The target was a putative hydrolase with a phosphatase-like domain, from Enterobacteriaceae.

Target sequence: MHFDIAWQEVDTVLLDMDGTLLDLAFDNYFWQTLVPETWGAARGLNLQEAKDAMRQEYHAVQHTLNWYCLDYWSERLGLDICAMTSEQGPRATLREDTVPFLDALKACGKRRILLTNAHPHNLAVKLKHTGLDAHLDLLLSTHTFWLSERGSAPVARRGGGDWP

Starting binder sequence: MSVKKRIIAIDKKGNIIEIIEIGPGQLELIYKDKNGNIKERRLVYVDKENKEKTFKDLLKSLKKL

Folding the sequences together gives this model.
């Protein structure tokens, strides 16, 4: 098997953020430990009991836009999710090969666009703590994007974080 | 749900290559036309001893430009 991408024909590269350009240290800790622990403590649950209950909550919405909506989770769980994610910002970490790859794309004349479903608040926190945006040409968050029968594209936002 | 690393390369005609890391050293390349219709799928094995990530092997392919 050999690697067969005609890079000469490519002018634009879209990259997901979580798991692609960032490792999952932030999201794994936040959603698999911190949220269950905090939510479960108010309910007298040990951590495993809380994780099991939260897994069902996550499963119920995992294929919907609510999965990414911090207001949804704040109301659903009775927690200040935005404040909690801000506190955990230092856990956001670039993957080891992210910057070398993005820099090589730039050197080859490719436009580098981040396309993420992350809520604009979480995007801003992660950019602040990783500097990822310095290696990209455009940032797109689809958090407030709705899918229509027209197949609408995500609305581009750079530096604003203000989604409809 | 397993976490998949995904990169989308788009050519000047709007044709799309989705590059999905589905396991260590395993890429799925999905070739789509500008309308999103799948034209071809390939499973590609990159350096099996490379523990660092798919991007290292993509970087090698870029440097051949």
């Amino acid at each position: 098997m050999h690697f067969d991408i005609a890079w000469q024909e490519v002018d634009t590269v879209l990259l997901d953020m979580d798991g692609t350009l960032l490792d999952l240290a932030f999201d794994n800790y936040f959603w698999q430990t911190l949220v269950p622990e905090t939510w479960g403590a108010a309910r007298g649950l040990n951590l495993q009991e809380a994780k099991d209950a939260m897994r069902q909550e996550y499963h119920a919405v995992q294929h919907t836009l609510n999965w990414y909506c911090l207001d949804y989770w704040s109301e659903r769980l009775g927690l200040d999710i935005c404040a909690m994610t801000s506190e955990q910002g230092p856990r956001a970490t670039l993957r080891e090969d992210t910057v070398p790859f993005l820099d090589a794309l730039k050197a080859c004349g490719k436009r580098r666009i981040l396309l993420t479903n992350a809520h604009p608040h979480n995007l801003a926190v992660k950019l602040k703590h990783t500097g990822l945006d310095a290696h990209l040409d455009l940032l797109l968050s689809t958090h407030t994007f709705w899918l229509s029968e027209r197949g609408s594209a995500p609305v581009a936002r750079r530096g604003g974080g203000d989604w409809p | 749900m397993s976490v998949k690393k995904r990169i989308i390369a788009i050519d000047k005609k709007g044709n799309i290559i989705e590059i999905i890391e589905i396991g260590p050293g395993q890429l799925e390349l999905i070739y789509k036309d500008k309308n999103g219709n799948i034209k071809e799928r390939r499973l590609v094995y990159v350096d099996k001893e490379n523990k660092e990530k798919t991007f290292k092997d993509l970087l090698k392919s870029l440097k051949k430009l």

All structures and outcomes described here were computed, and none was measured in an experiment.

The first mutant, S61D, changed a serine in the binder's helix that rested against target Phe3 and hydrogen-bonded to target Trp7. Predicted binding was essentially unchanged, and the starting design remained the baseline. The aspartate only grazed these residues, while binder Arg6 gained a salt bridge to target Asp16 and binder Glu21 lost one to target Arg95. Gains and losses may have cancelled.

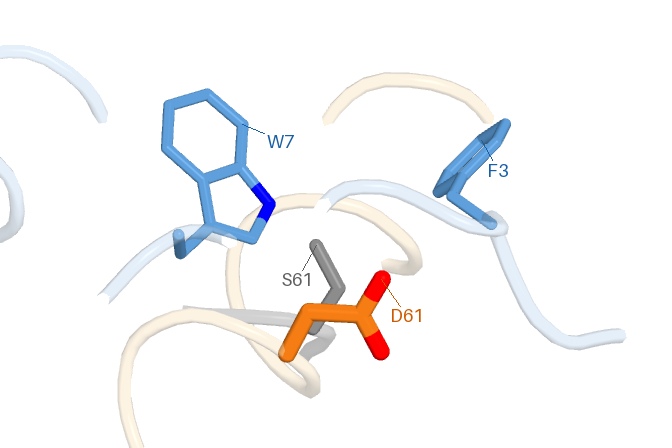
S61D beside target Phe3 and Trp7, with the old side chain in gray, the new one in orange and target residues in blue. Here and below, any dashes link polar atoms that lie close in one sampled model; the text counts only contacts that most of the models share.

L58M/L62Y replaced two helix leucines: Leu58 contacted target Phe3 and Phe101, and Leu62 lay against target Trp7, Ala104, Leu105 and Cys108. The pair was predicted to diminish binding sharply and was discarded. The binder could no longer be placed reliably. A bulky tyrosine or flexible methionine may have fitted this hydrophobic surface poorly, but their effects could not be separated.

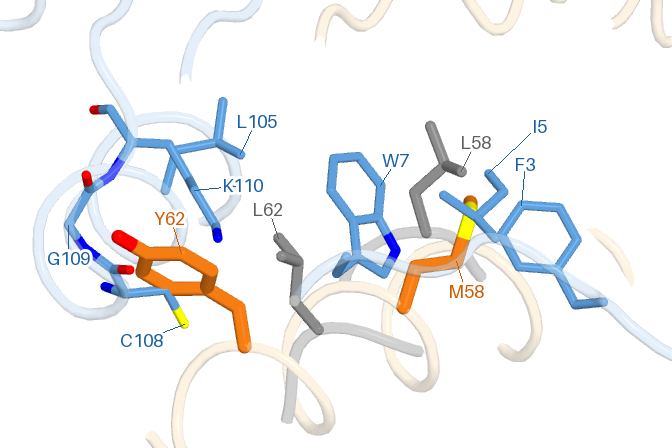
L58M/L62Y overlaid on the baseline pose, near target Phe3, Trp7, Leu105 and Cys108.

R6H altered a residue in the binder's first strand that formed backbone hydrogen bonds with target Asp16 and Thr20. The prediction showed no real change, so the baseline stood. Histidine kept these bonds, as expected for interactions that depend little on the side chain.

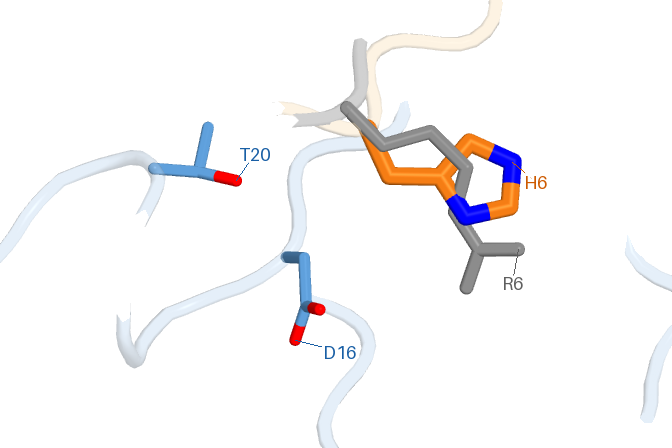
R6H with target Asp16 and Thr20.

In the same strand, I7S replaced an isoleucine nestled against target Leu15 and Phe101. A large loss of binding was predicted, and the mutation was rejected. No dependable complex emerged, probably because the small, polar serine could not fill a hydrophobic site beside the paired strands.

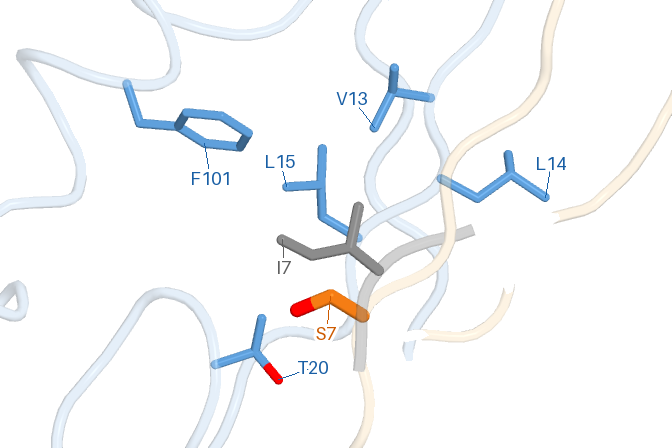
I7S overlaid on the baseline pose, near target Leu15, Thr20 and Phe101.

K53E reversed the charge of a helix residue that only brushed target Asp97. It left predicted binding about level and was not kept. Glutamate was equally distant from the target, suggesting that this position was too peripheral for its charge to matter much.

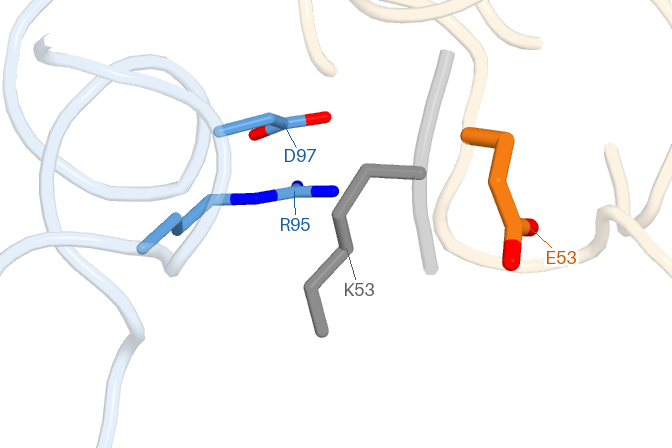
K53E near target Arg95 and Asp97.

R42Y changed an arginine in the binder's fourth strand that made marginal contact with target Asp4. This mutant was predicted to diminish binding and was dropped. Tyrosine found no stable partner, and binder Phe55 shifted from target Leu21 and Thr98 toward Arg95. Removing a positive charge near the acidic Asp4 may have contributed.

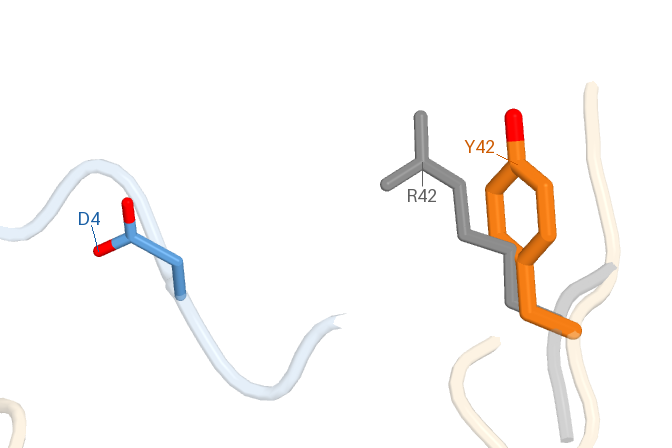
R42Y near target Asp4.

K4A shortened a binder loop lysine with no persistent target contact. Binding was predicted to stay much the same, and the baseline was retained. Alanine just reached target Thr20, and the lysine had apparently contributed little.

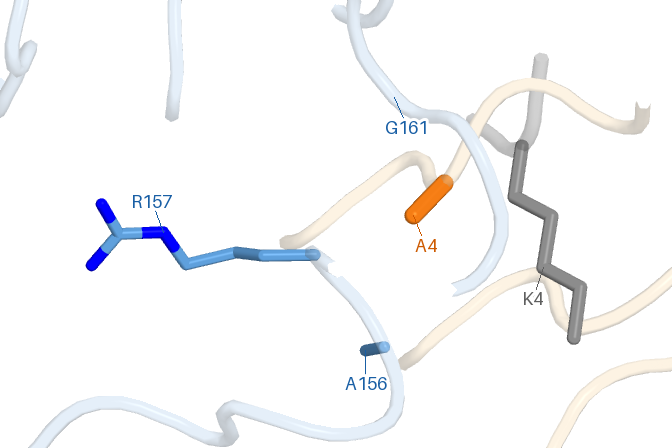
K4A with target Ala156, Arg157 and Gly161.

L59I exchanged a helix leucine that lay just within reach of target Pro100, Phe101 and Ala104 for its isomer. The mutation was predicted to boost binding and entered the baseline. Isoleucine settled against all of these residues. Its branch, closer to the backbone, probably matched this nonpolar patch better.

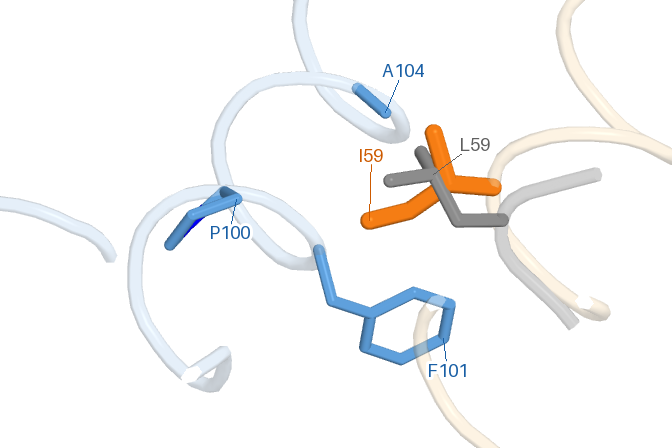
L59I with target Pro100, Phe101 and Ala104.

L62Q placed a polar amide at the leucine that now contacted target Trp7, Phe101, Ala104, Leu105 and Cys108. Predicted binding fell steeply, so leucine stayed. The mutant had no well-defined binding mode. Covering an amide with nonpolar groups leaves its hydrogen bonds unsatisfied, which likely explained the loss and agreed with the earlier result for L58M/L62Y.

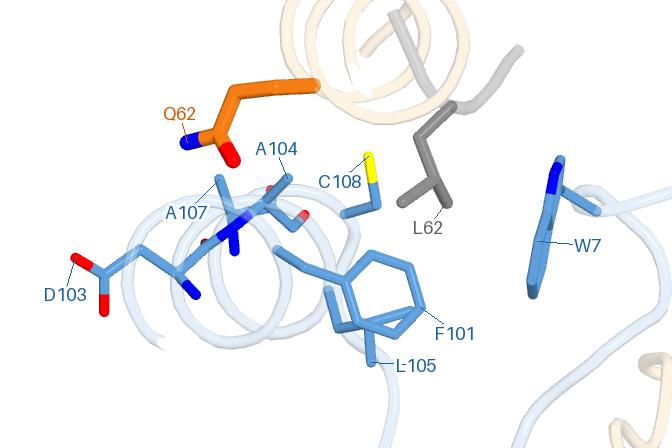
L62Q overlaid on the baseline pose, near target Trp7, Phe101, Ala104, Leu105 and Cys108.

K5L/L65N changed loops at both ends of the binder, where Lys5 touched target Gly19 and Leu65 touched target Trp7, Gln8 and Cys108. Together they were predicted to boost binding, and both were carried forward. Leu5 made only light contacts, and Asn65 retained Trp7. Elsewhere, binder Arg42 formed a salt bridge with target Asp4, and binder Ile17 met target Ile5. Removing a positive charge near target Arg95 may have helped, although neither mutation was tested alone.

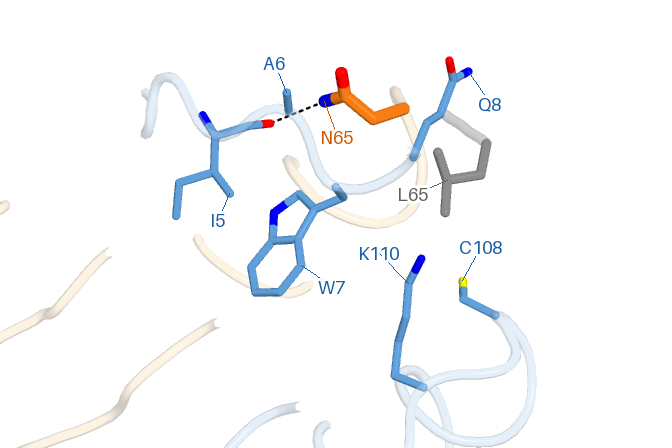
L65N with target Trp7, Gln8 and Cys108.

F55Y added a hydroxyl to a helix phenylalanine seated among target Thr20, Arg95, Asp97, Thr98 and Phe101. The predicted effect was neutral, and the mutation was not adopted. Tyrosine hydrogen-bonded to the Thr20 backbone and kept most ring contacts, but lost Thr98. This partly polar site appeared to accept either ring.

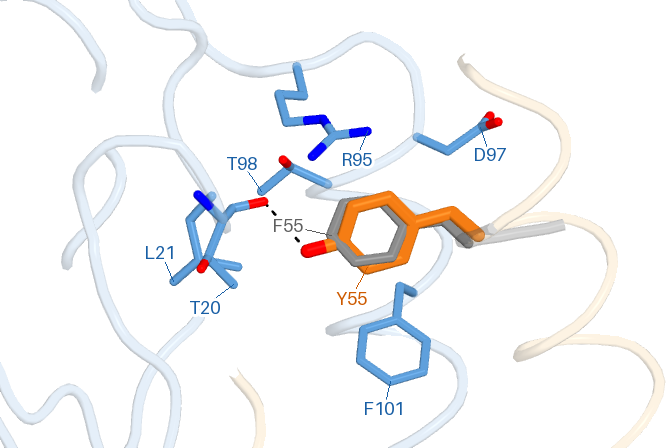
F55Y among target Thr20, Arg95, Asp97, Thr98 and Phe101.

I19V trimmed a residue in the binder's second strand that rested on target Ile5. With no appreciable change in predicted binding, the baseline held. Valine only skimmed target Phe3 and Ile5, so close packing here seemed dispensable.

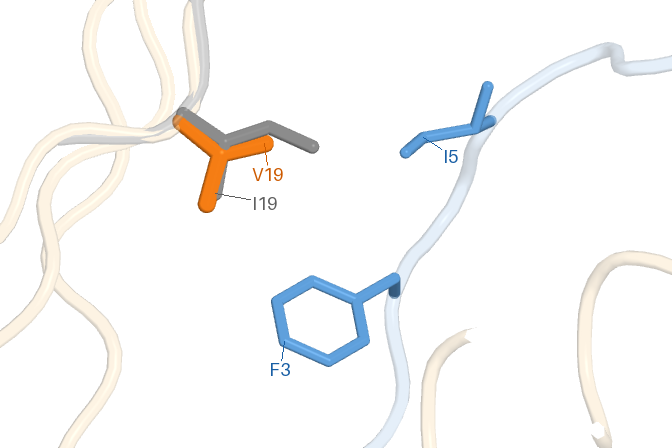
I19V with target Phe3 and Ile5.

V3A reduced a binder loop valine that touched target Gly19. Predicted binding hardly moved, and valine was retained. Alanine lay loosely near target Asp18, Gly19 and Leu24, suggesting that the original contact carried little weight.

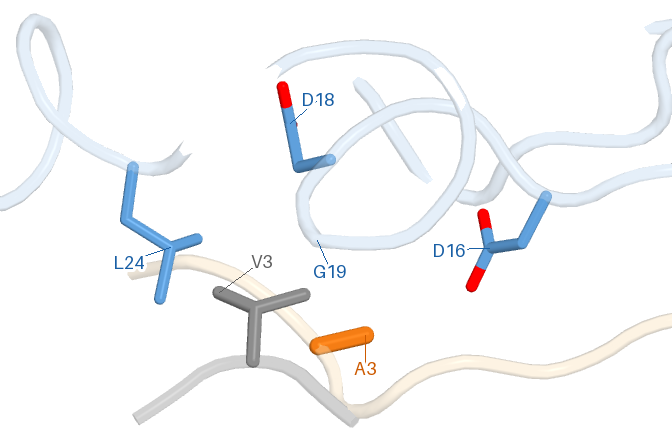
V3A near target Asp18, Gly19 and Leu24.

M1L replaced the binder's N-terminal methionine, which had slight contact with target Leu24. The mutant was predicted to bind about as well as the baseline and was set aside. Leucine reached target Tyr58 and Trp67, but contacts made by a probably mobile terminus may be worth little.

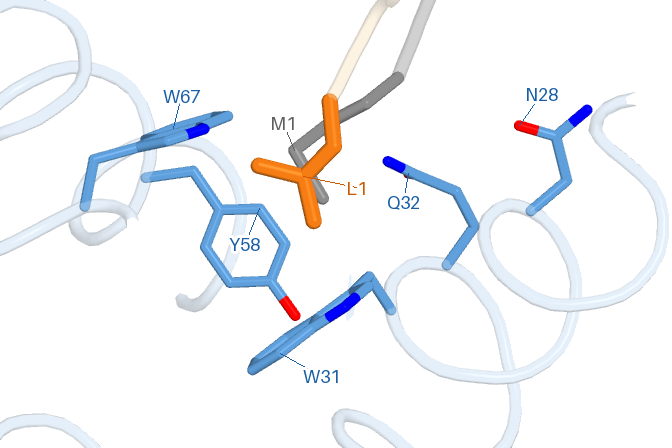
M1L with target Tyr58 and Trp67.

S61D was then revisited on the baseline containing K5L/L59I/L65N, where the serine still contacted target Phe3 and hydrogen-bonded to Trp7. This time it was predicted to boost binding and was incorporated. Aspartate preserved those interactions and added hydrogen bonds to the backbone of target Asp4 and Ile5. A carboxylate is a good acceptor for backbone amides, which plausibly outweighed both the nearby negative charge of Asp4 and the loss of its salt bridge to binder Arg42. The intervening mutations may have positioned the helix to allow bonds that were absent in the first attempt.

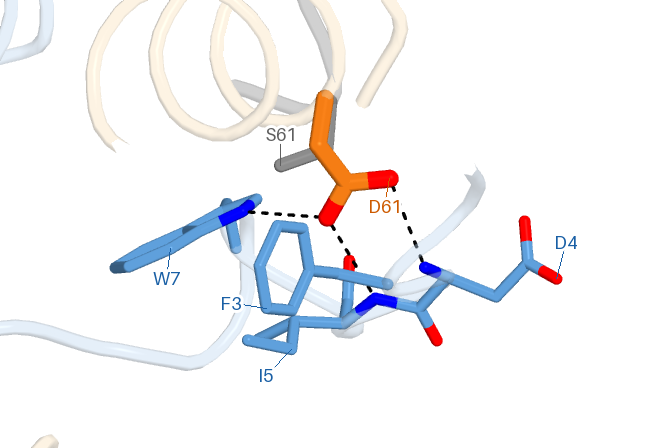
S61D with target Phe3, Asp4, Ile5 and Trp7.

I8K changed a first-strand residue that contacted target Leu14 through both its side chain and backbone hydrogen bonding. Binding was predicted to be unaffected, and isoleucine was kept. Lysine maintained both interactions, touched target Trp163 and hydrogen-bonded to the Pro164 backbone. Its long aliphatic stem probably substituted for isoleucine.

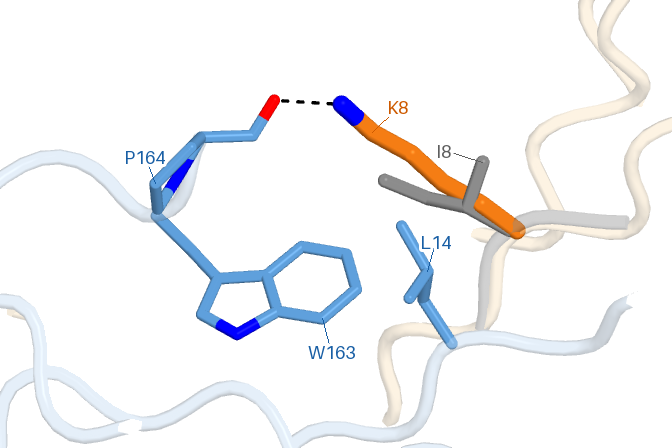
I8K with target Leu14, Trp163 and Pro164.

I59Y enlarged the helix residue lying against target Pro100, Phe101 and Ala104. The mutation was predicted to diminish binding and was rejected. Tyrosine lost Pro100, binder Ile7 lost target Phe101, and the salt bridge between binder Lys56 and target Asp97 disappeared. The ring was probably too large for a patch that suited isoleucine better than leucine.

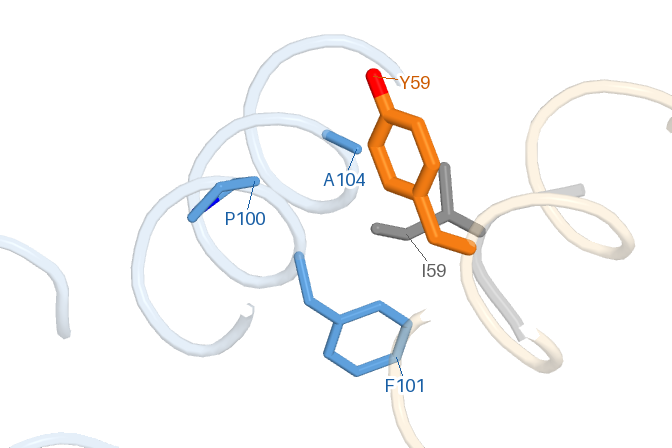
I59Y with target Pro100, Phe101 and Ala104.

T54I made a helix residue at the fringe of target Phe3 more hydrophobic. No meaningful shift in binding was predicted, so the baseline was unchanged. Isoleucine remained at the fringe, presumably too far away to add useful packing.

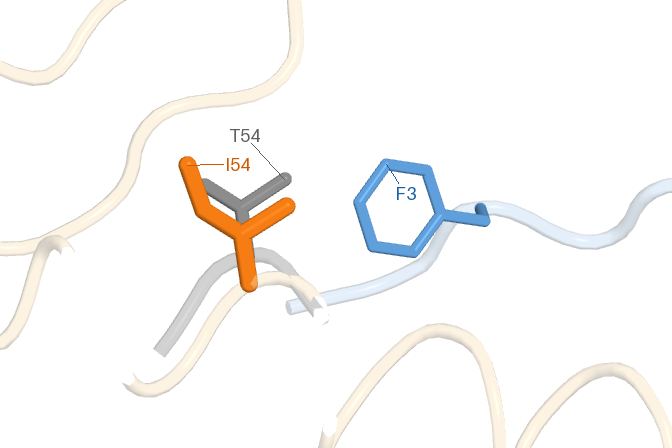
T54I near target Phe3.

D57Y replaced a helix aspartate that lay against target Met1 and Phe3. It was predicted to diminish binding greatly and was not retained. Tyrosine touched the same residues, while contacts along the binder's strands rearranged, with Ile7 losing target Thr20 and Ile19 losing target Ile5. These changes did not clearly explain so large an effect.

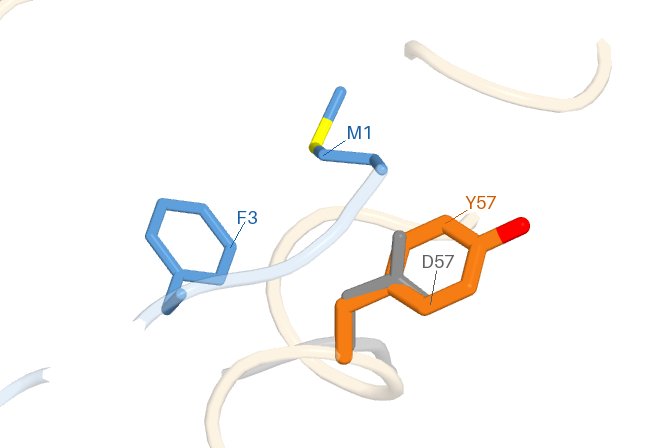
D57Y with target Met1 and Phe3.

The best design overall carried K5L/L59I/S61D/L65N. Its interface was modelled with confidence, and it was predicted to bind far better than the starting design.

Final binder sequence: MSVKLRIIAIDKKGNIIEIIEIGPGQLELIYKDKNGNIKERRLVYVDKENKEKTFKDLIKDLKKN

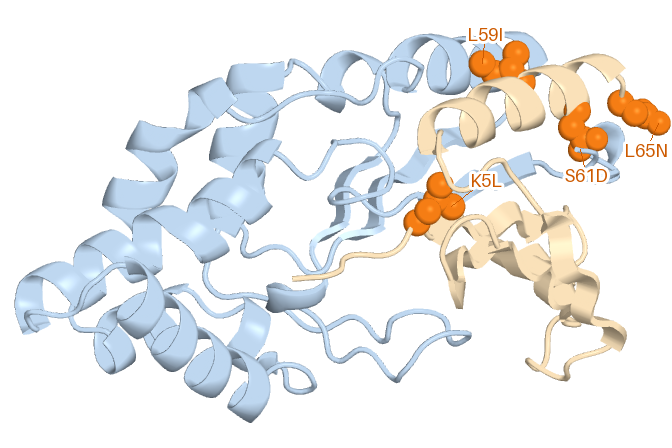
The final complex, with the target in pale blue, the binder in pale orange and side chains that differ from the start as orange spheres.

Overall, the predictions favored a binder strand, residues 6 to 10, paired through its backbone with the target segment from Asp11 to Asp16, alongside a helix covering the target's nonpolar surface. They favored hydrophobic side chains at binder position 7, against target Leu15 and Phe101, and at position 62, against target Trp7, Ala104, Leu105 and Cys108. Isoleucine was preferred at 59, either phenylalanine or tyrosine suited 55, and Leu58 remained against target Phe3 and Phe101. Aspartate at 61 helped when it could reach the backbone of target Asp4 and Ile5, and Leu5 and Asn65 were favored as a pair. The substitutions tried at binder positions 1, 3, 4, 6, 8, 19, 53 and 54 made little difference. The changes to avoid, according to the predictions, were polar residues at 7 or 62, the L58M/L62Y combination, and tyrosine at 42, 57 or 59.